# Nanobody substitutions at the surface of a cysteine hydrolase

The target was a cysteine hydrolase from a Chloroflexota bacterium.

Target sequence: MAGELDPTRTCLLLFDTLNGYLKTQDRRLMPEFGPAVENMRLLIDAFRAEKAMIAYGIGAHRADMGMHKDIWTDTDNRLRPLAKPHWRPSVVAGQWSGQIVDELAARPEDFVVPKFRWSAFAHTYLDQALRVRGVDTLVLVGGSTDVGVAATAFSAHDLDYNLVIARDACTAHELDNHEQLMRRIFPRMARVRSTREVVAMLAR

Starting nanobody, numbered sequentially along the chain: QVQLQESGGGLVQPGGSLRLSCAASGDTSRIIAMGWYRQSPGKQRELVATISRDGDPYHVYSVKGRFTISRENAKNAWYLQMNSLKPEDTGVYYCHAFLRSGRDSWGQGTQVTVSS

However plausible they look, the structures and binding effects here were all computed, not measured.

## The CDR2 and CDR3 loops

We began with D54W, in the nanobody's CDR2, and predicted binding was far weaker. Asp54 had rested against the target's Arg107 and formed a salt bridge with it. Tryptophan removed the charge and added a large ring, which may not have fitted, and the complex could no longer be modelled reliably.

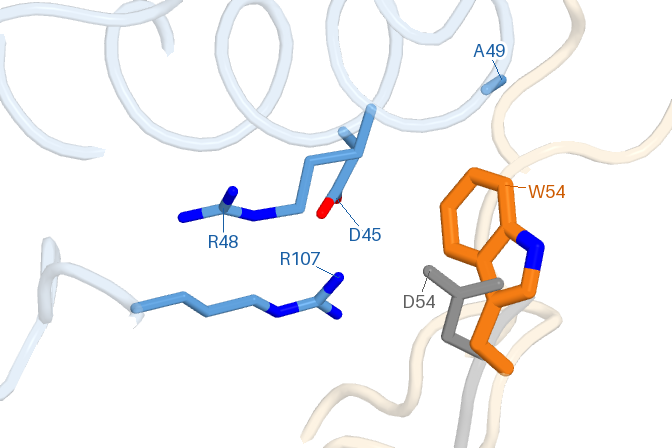
D54W laid onto the earlier design's pose near target Asp45, Arg48, Ala49 and Arg107, with the old side chain gray, the new one orange and target residues blue. Here and below, any dashes link polar atoms that lie close in one sampled model; the description keeps to bonds found in a majority of the models.

Next came L99I in CDR3, a much poorer predicted binder than the start. Leu99 had only grazed the target's Val199, yet its isomer left the nanobody without a dependable placement. So light a contact did not explain this, though branching nearer the backbone may have disturbed the loop.

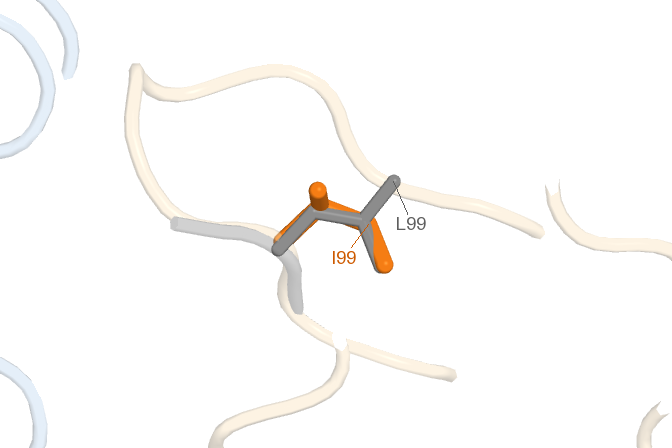
L99I laid onto the earlier design's pose, with no target residue close enough to be drawn.

One position back, F98L underperformed the starting design in silico. Phe98 had lain against the target's Leu42, Arg196 and Val199. Leucine kept the hydrophobic partners but lost Arg196, which suggested that the ring's extra reach was useful.

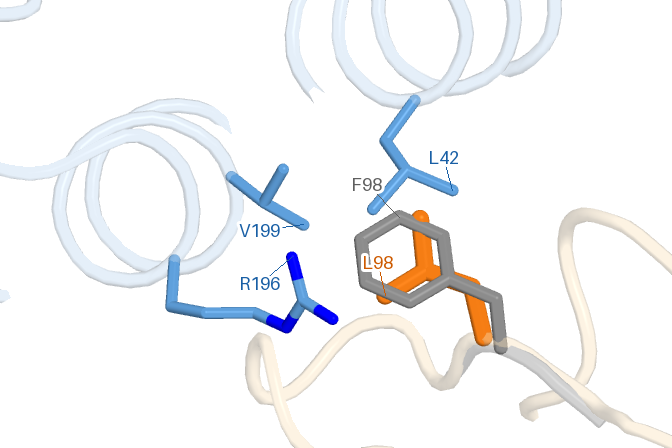
F98L with target Leu42, Arg196 and Val199.

Back in CDR2, D56M left predicted binding about the same. Asp56 had formed a salt bridge with the target's Arg107, and methionine lay against that arginine instead. Packing apparently made up for the charge pair, but we kept the aspartate.

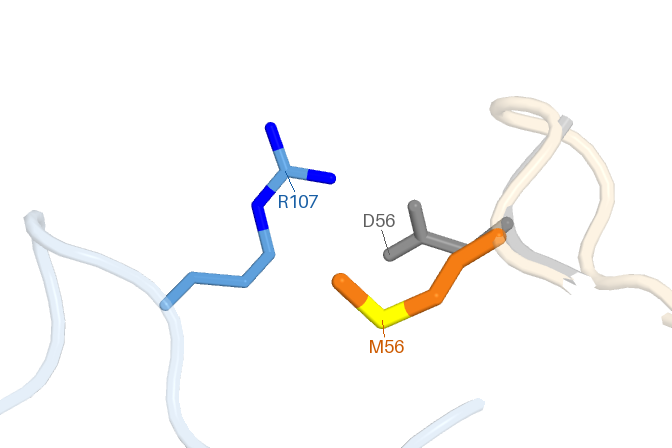
D56M with target Arg107.

The CDR3 substitution S101G also performed about as well as the start in silico. Serine had brushed the target's Arg196 and Ala200, and glycine added only glancing approaches to Val199 and Ala203. The side chain seemed to contribute little, and the starting design stayed in place.

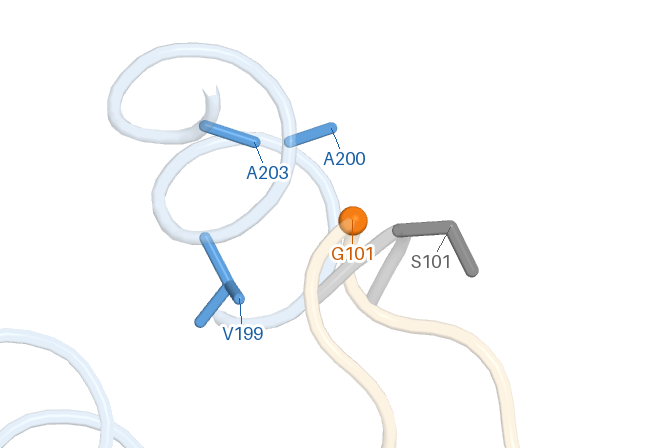
S101G with target Val199, Ala200 and Ala203.

## Around the target's Asp45 and Arg48

With A33T in CDR1, the nanobody was predicted to bind more tightly than the start. Ala33 had simply touched Asp45, on a target helix, whereas threonine offered that carboxylate a hydroxyl and made a hydrogen bond. This plausibly outweighed the loss of a salt bridge between framework Lys64 and the target's Asp102. It became the best design so far.

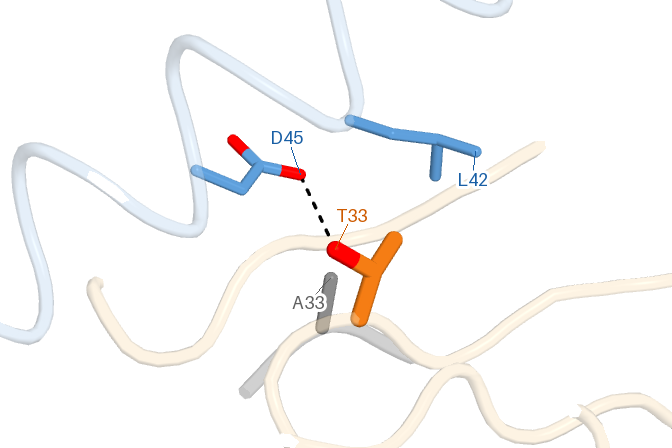
A33T with target Leu42 and Asp45.

On that background, D54T outperformed the best design so far in silico. Threonine gave up aspartate's salt bridge to the target's Arg107, but hydrogen-bonded to that residue and settled against Arg48. The nanobody's Ser52 now met target Asp45, and its Asp56 gained a salt bridge to Arg48. Given the tryptophan result, position 54 seemed to need a compact residue more than a charge. We carried both threonines forward.

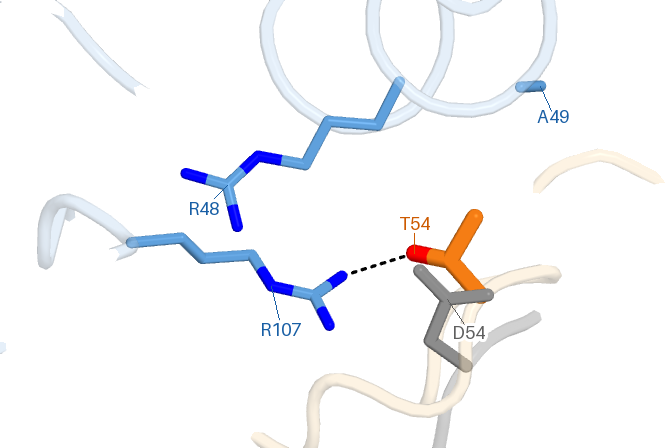
D54T with target Arg48, Ala49 and Arg107.

S52Y, also in CDR2, made predicted binding far weaker than in that two-threonine design. The small serine had sat against the target's Asp45, and with tyrosine no trustworthy complex emerged. There was probably too little room for a ring.

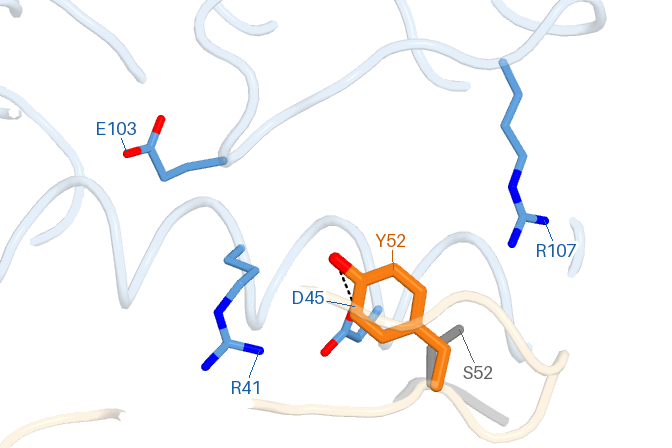
S52Y with target Arg41, Asp45, Glu103 and Arg107.

At the same position, S52K was a much poorer predicted binder too. Lysine could in principle have paired with the target's Asp45, which serine only touched, but the binding arrangement became uncertain. Its length, like tyrosine's bulk, may have been the obstacle.

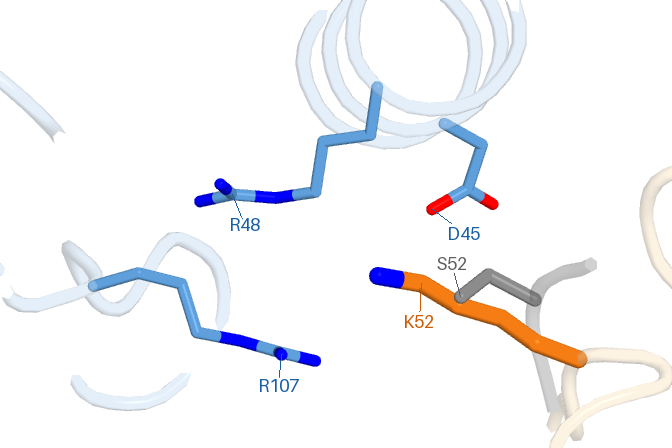
S52K with target Asp45, Arg48 and Arg107.

Returning to CDR1, T33I underperformed the best design so far by a wide margin in silico. Thr33 had both touched and hydrogen-bonded to the target's Asp45, while isoleucine yielded no reliable model. It shared threonine's branching but put a larger, nonpolar group in place of the hydroxyl, presumably a poor neighbour for a carboxylate.

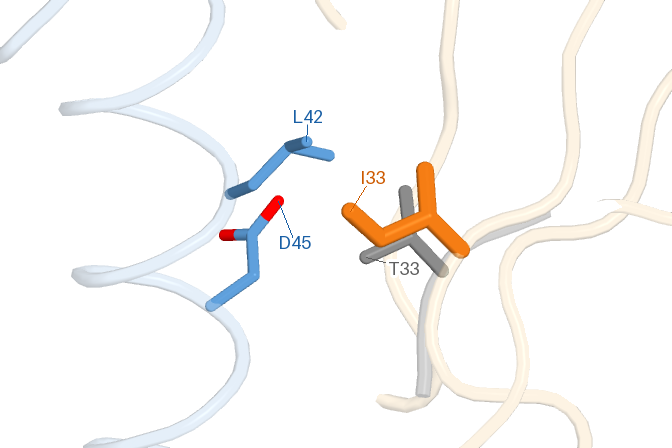
T33I with target Leu42 and Asp45.

T33R was likewise predicted to bind far more weakly. Arginine abandoned threonine's hydrogen bond to the target's Asp45, lying along Leu42 and forming a salt bridge with Glu38, but close to the positive Arg41. The nanobody's Ile32 and Ser52 lost touch with Asp45, and its Asp56 lost the bridge to Arg48. The long side chain appeared to have unsettled the whole patch.

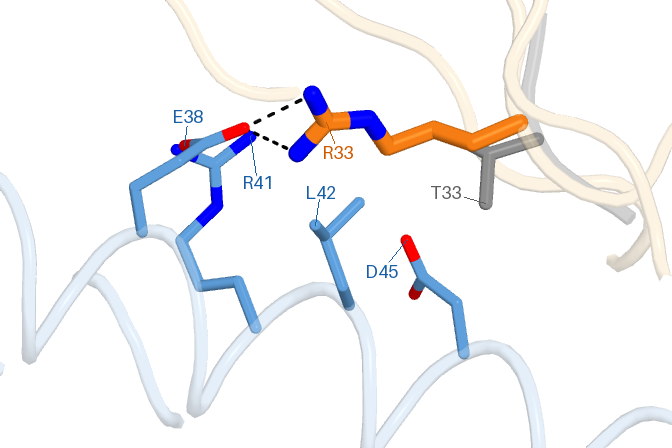
T33R with target Glu38, Arg41, Leu42 and Asp45.

Then R53S, in CDR2, gave a better predicted binder than the two-threonine design. Arginine and serine each merely skimmed the target's Ala49, so the contacts did not account for the gain. Removing a positive charge near an arginine-rich surface might have helped. Ser53 joined the two threonines in the best design so far.

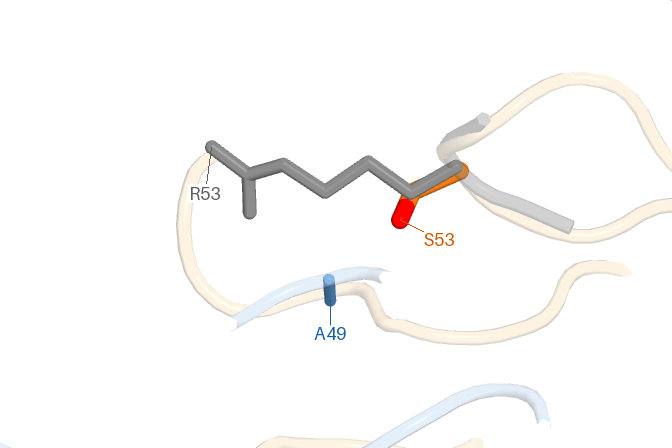
R53S with target Ala49.

## Facing the target's Arg41, Asp45 and Arg196

For T50Y in CDR2, predicted binding was much weaker than for that new best. Thr50, hydrogen-bonded to the target's Arg41 at the start, by now made only faint contact with it. Tyrosine pressed against Arg41 and hydrogen-bonded to the backbone of target Glu103. However, the nanobody's Ser52 came away from Asp45 and its Thr54 from Arg48, suggesting that the ring displaced the loop. Relief of a like-charge approach between nanobody Asp56 and target Asp45 evidently did not compensate.

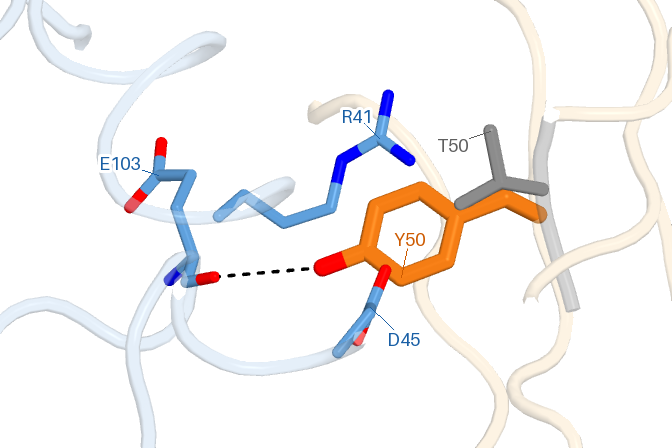
T50Y with target Arg41, Asp45 and Glu103.

In CDR3, G102Y greatly underperformed the best design so far in silico. Gly102 had hydrogen-bonded through its backbone to the target's Arg196, and the tyrosine variant could not be placed with any certainty. Such a close approach may have depended on having no side chain.

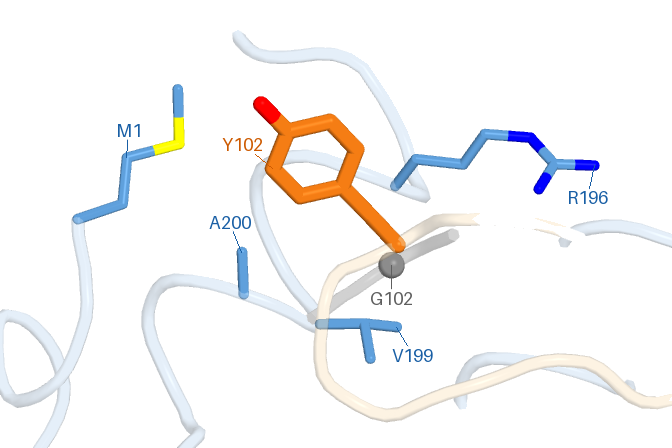
G102Y with target Met1, Arg196, Val199 and Ala200.

The design with T50D was predicted to bind much more weakly. Aspartate turned threonine's faint contact with the target's Arg41 into a salt bridge, and the nanobody's Asp56 no longer sat near the like-charged target Asp45. Both changes looked favorable, so the contacts left this outcome unexplained. The cost of stripping water from a carboxylate was one possibility.

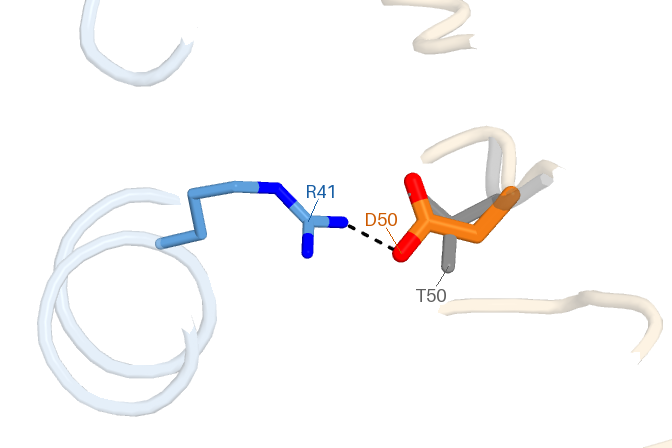
T50D with target Arg41.

S52R produced a far poorer predicted binder than the best design so far. Where serine had just touched the target's Asp45, arginine formed a salt bridge, but it also lay against the positive Arg48. The nanobody's Ile32 gained contact with Ala49 and its Thr33 with Asp45, and Asp56 moved clear of Asp45, yet Thr54 and Asp56 both lost Arg48. As with tyrosine and lysine, size seemed the likely problem, here compounded by repulsion.

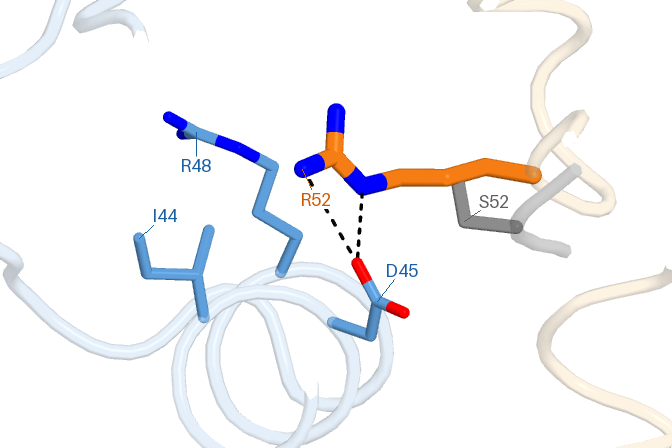
S52R with target Ile44, Asp45 and Arg48.

With G102R, predicted binding was again far weaker. Glycine's backbone hydrogen bond to the target's Arg196 gave way to a complex too uncertain to interpret. Like charges may have contributed, but the tyrosine result pointed to a shared cause, such as crowding or lost backbone flexibility.

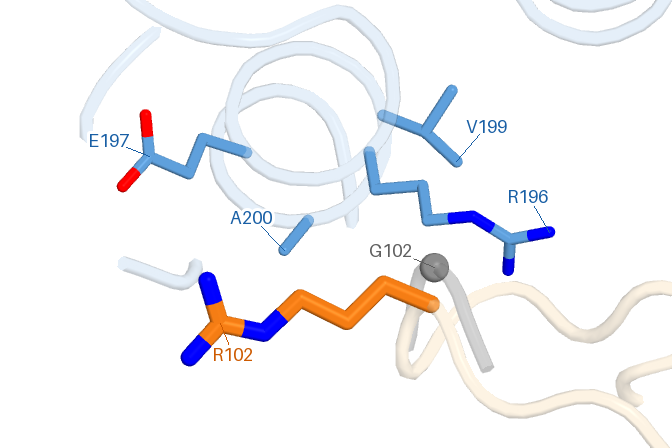
G102R with target Arg196, Glu197, Val199 and Ala200.

F98W, in CDR3, strongly underperformed the best design so far in silico. Tryptophan kept phenylalanine's contacts with the target's Leu42 and Arg196 but lost Val199. Framework Leu47 now touched target Glu38, and nanobody Asp56 drew away from target Asp45, hinting that the binder had shifted. Leucine and tryptophan each covered only part of the patch that phenylalanine spanned.

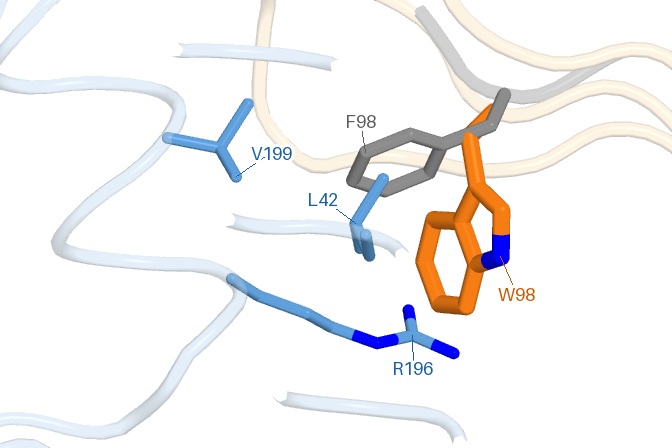
F98W with target Leu42, Arg196 and Val199.

## The interface as a whole

The best design overall carried A33T, R53S and D54T. It was predicted to bind far more tightly than the start, with a confidently modelled interface.

Final nanobody: QVQLQESGGGLVQPGGSLRLSCAASGDTSRIITMGWYRQSPGKQRELVATISSTGDPYHVYSVKGRFTISRENAKNAWYLQMNSLKPEDTGVYYCHAFLRSGRDSWGQGTQVTVSS

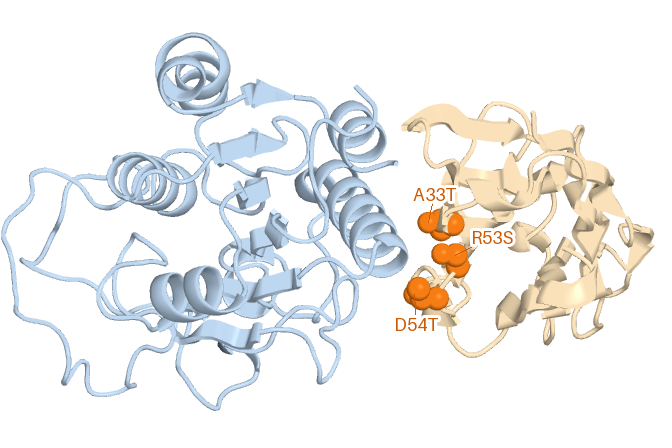
The final complex, with the target pale blue, the nanobody pale orange and the side chains that differ from the start as orange spheres.

The predictions favored compact, polar nanobody residues along the target's Asp45 and Arg48: Thr33 to hydrogen-bond with Asp45, Ser52 to fit beside it, and Thr54 to lie against Arg48 while its backbone bonded to Arg107. Serine was preferred to arginine at 53, and threonine to tyrosine or aspartate at 50. In CDR3, they favored Phe98 across the target's Leu42, Arg196 and Val199, leucine over isoleucine at 99, and glycine at 102 beside Arg196.

Salt bridges joined nanobody Asp56 to target Arg48 and Arg107, nanobody Arg100 to Glu50, and nanobody Asp104 to Arg196. The nanobody's Ile32, Tyr58 and Tyr61 added packing. Of these, only position 56 was varied, and it tolerated methionine in the starting design.

What the predictions disfavored was bulk at nanobody positions 33, 50, 52, 54 and 102, and new positive charges beside the target's arginines. A new salt bridge was never enough in itself: this surface favored small side chains that fitted while leaving their neighbours' contacts intact.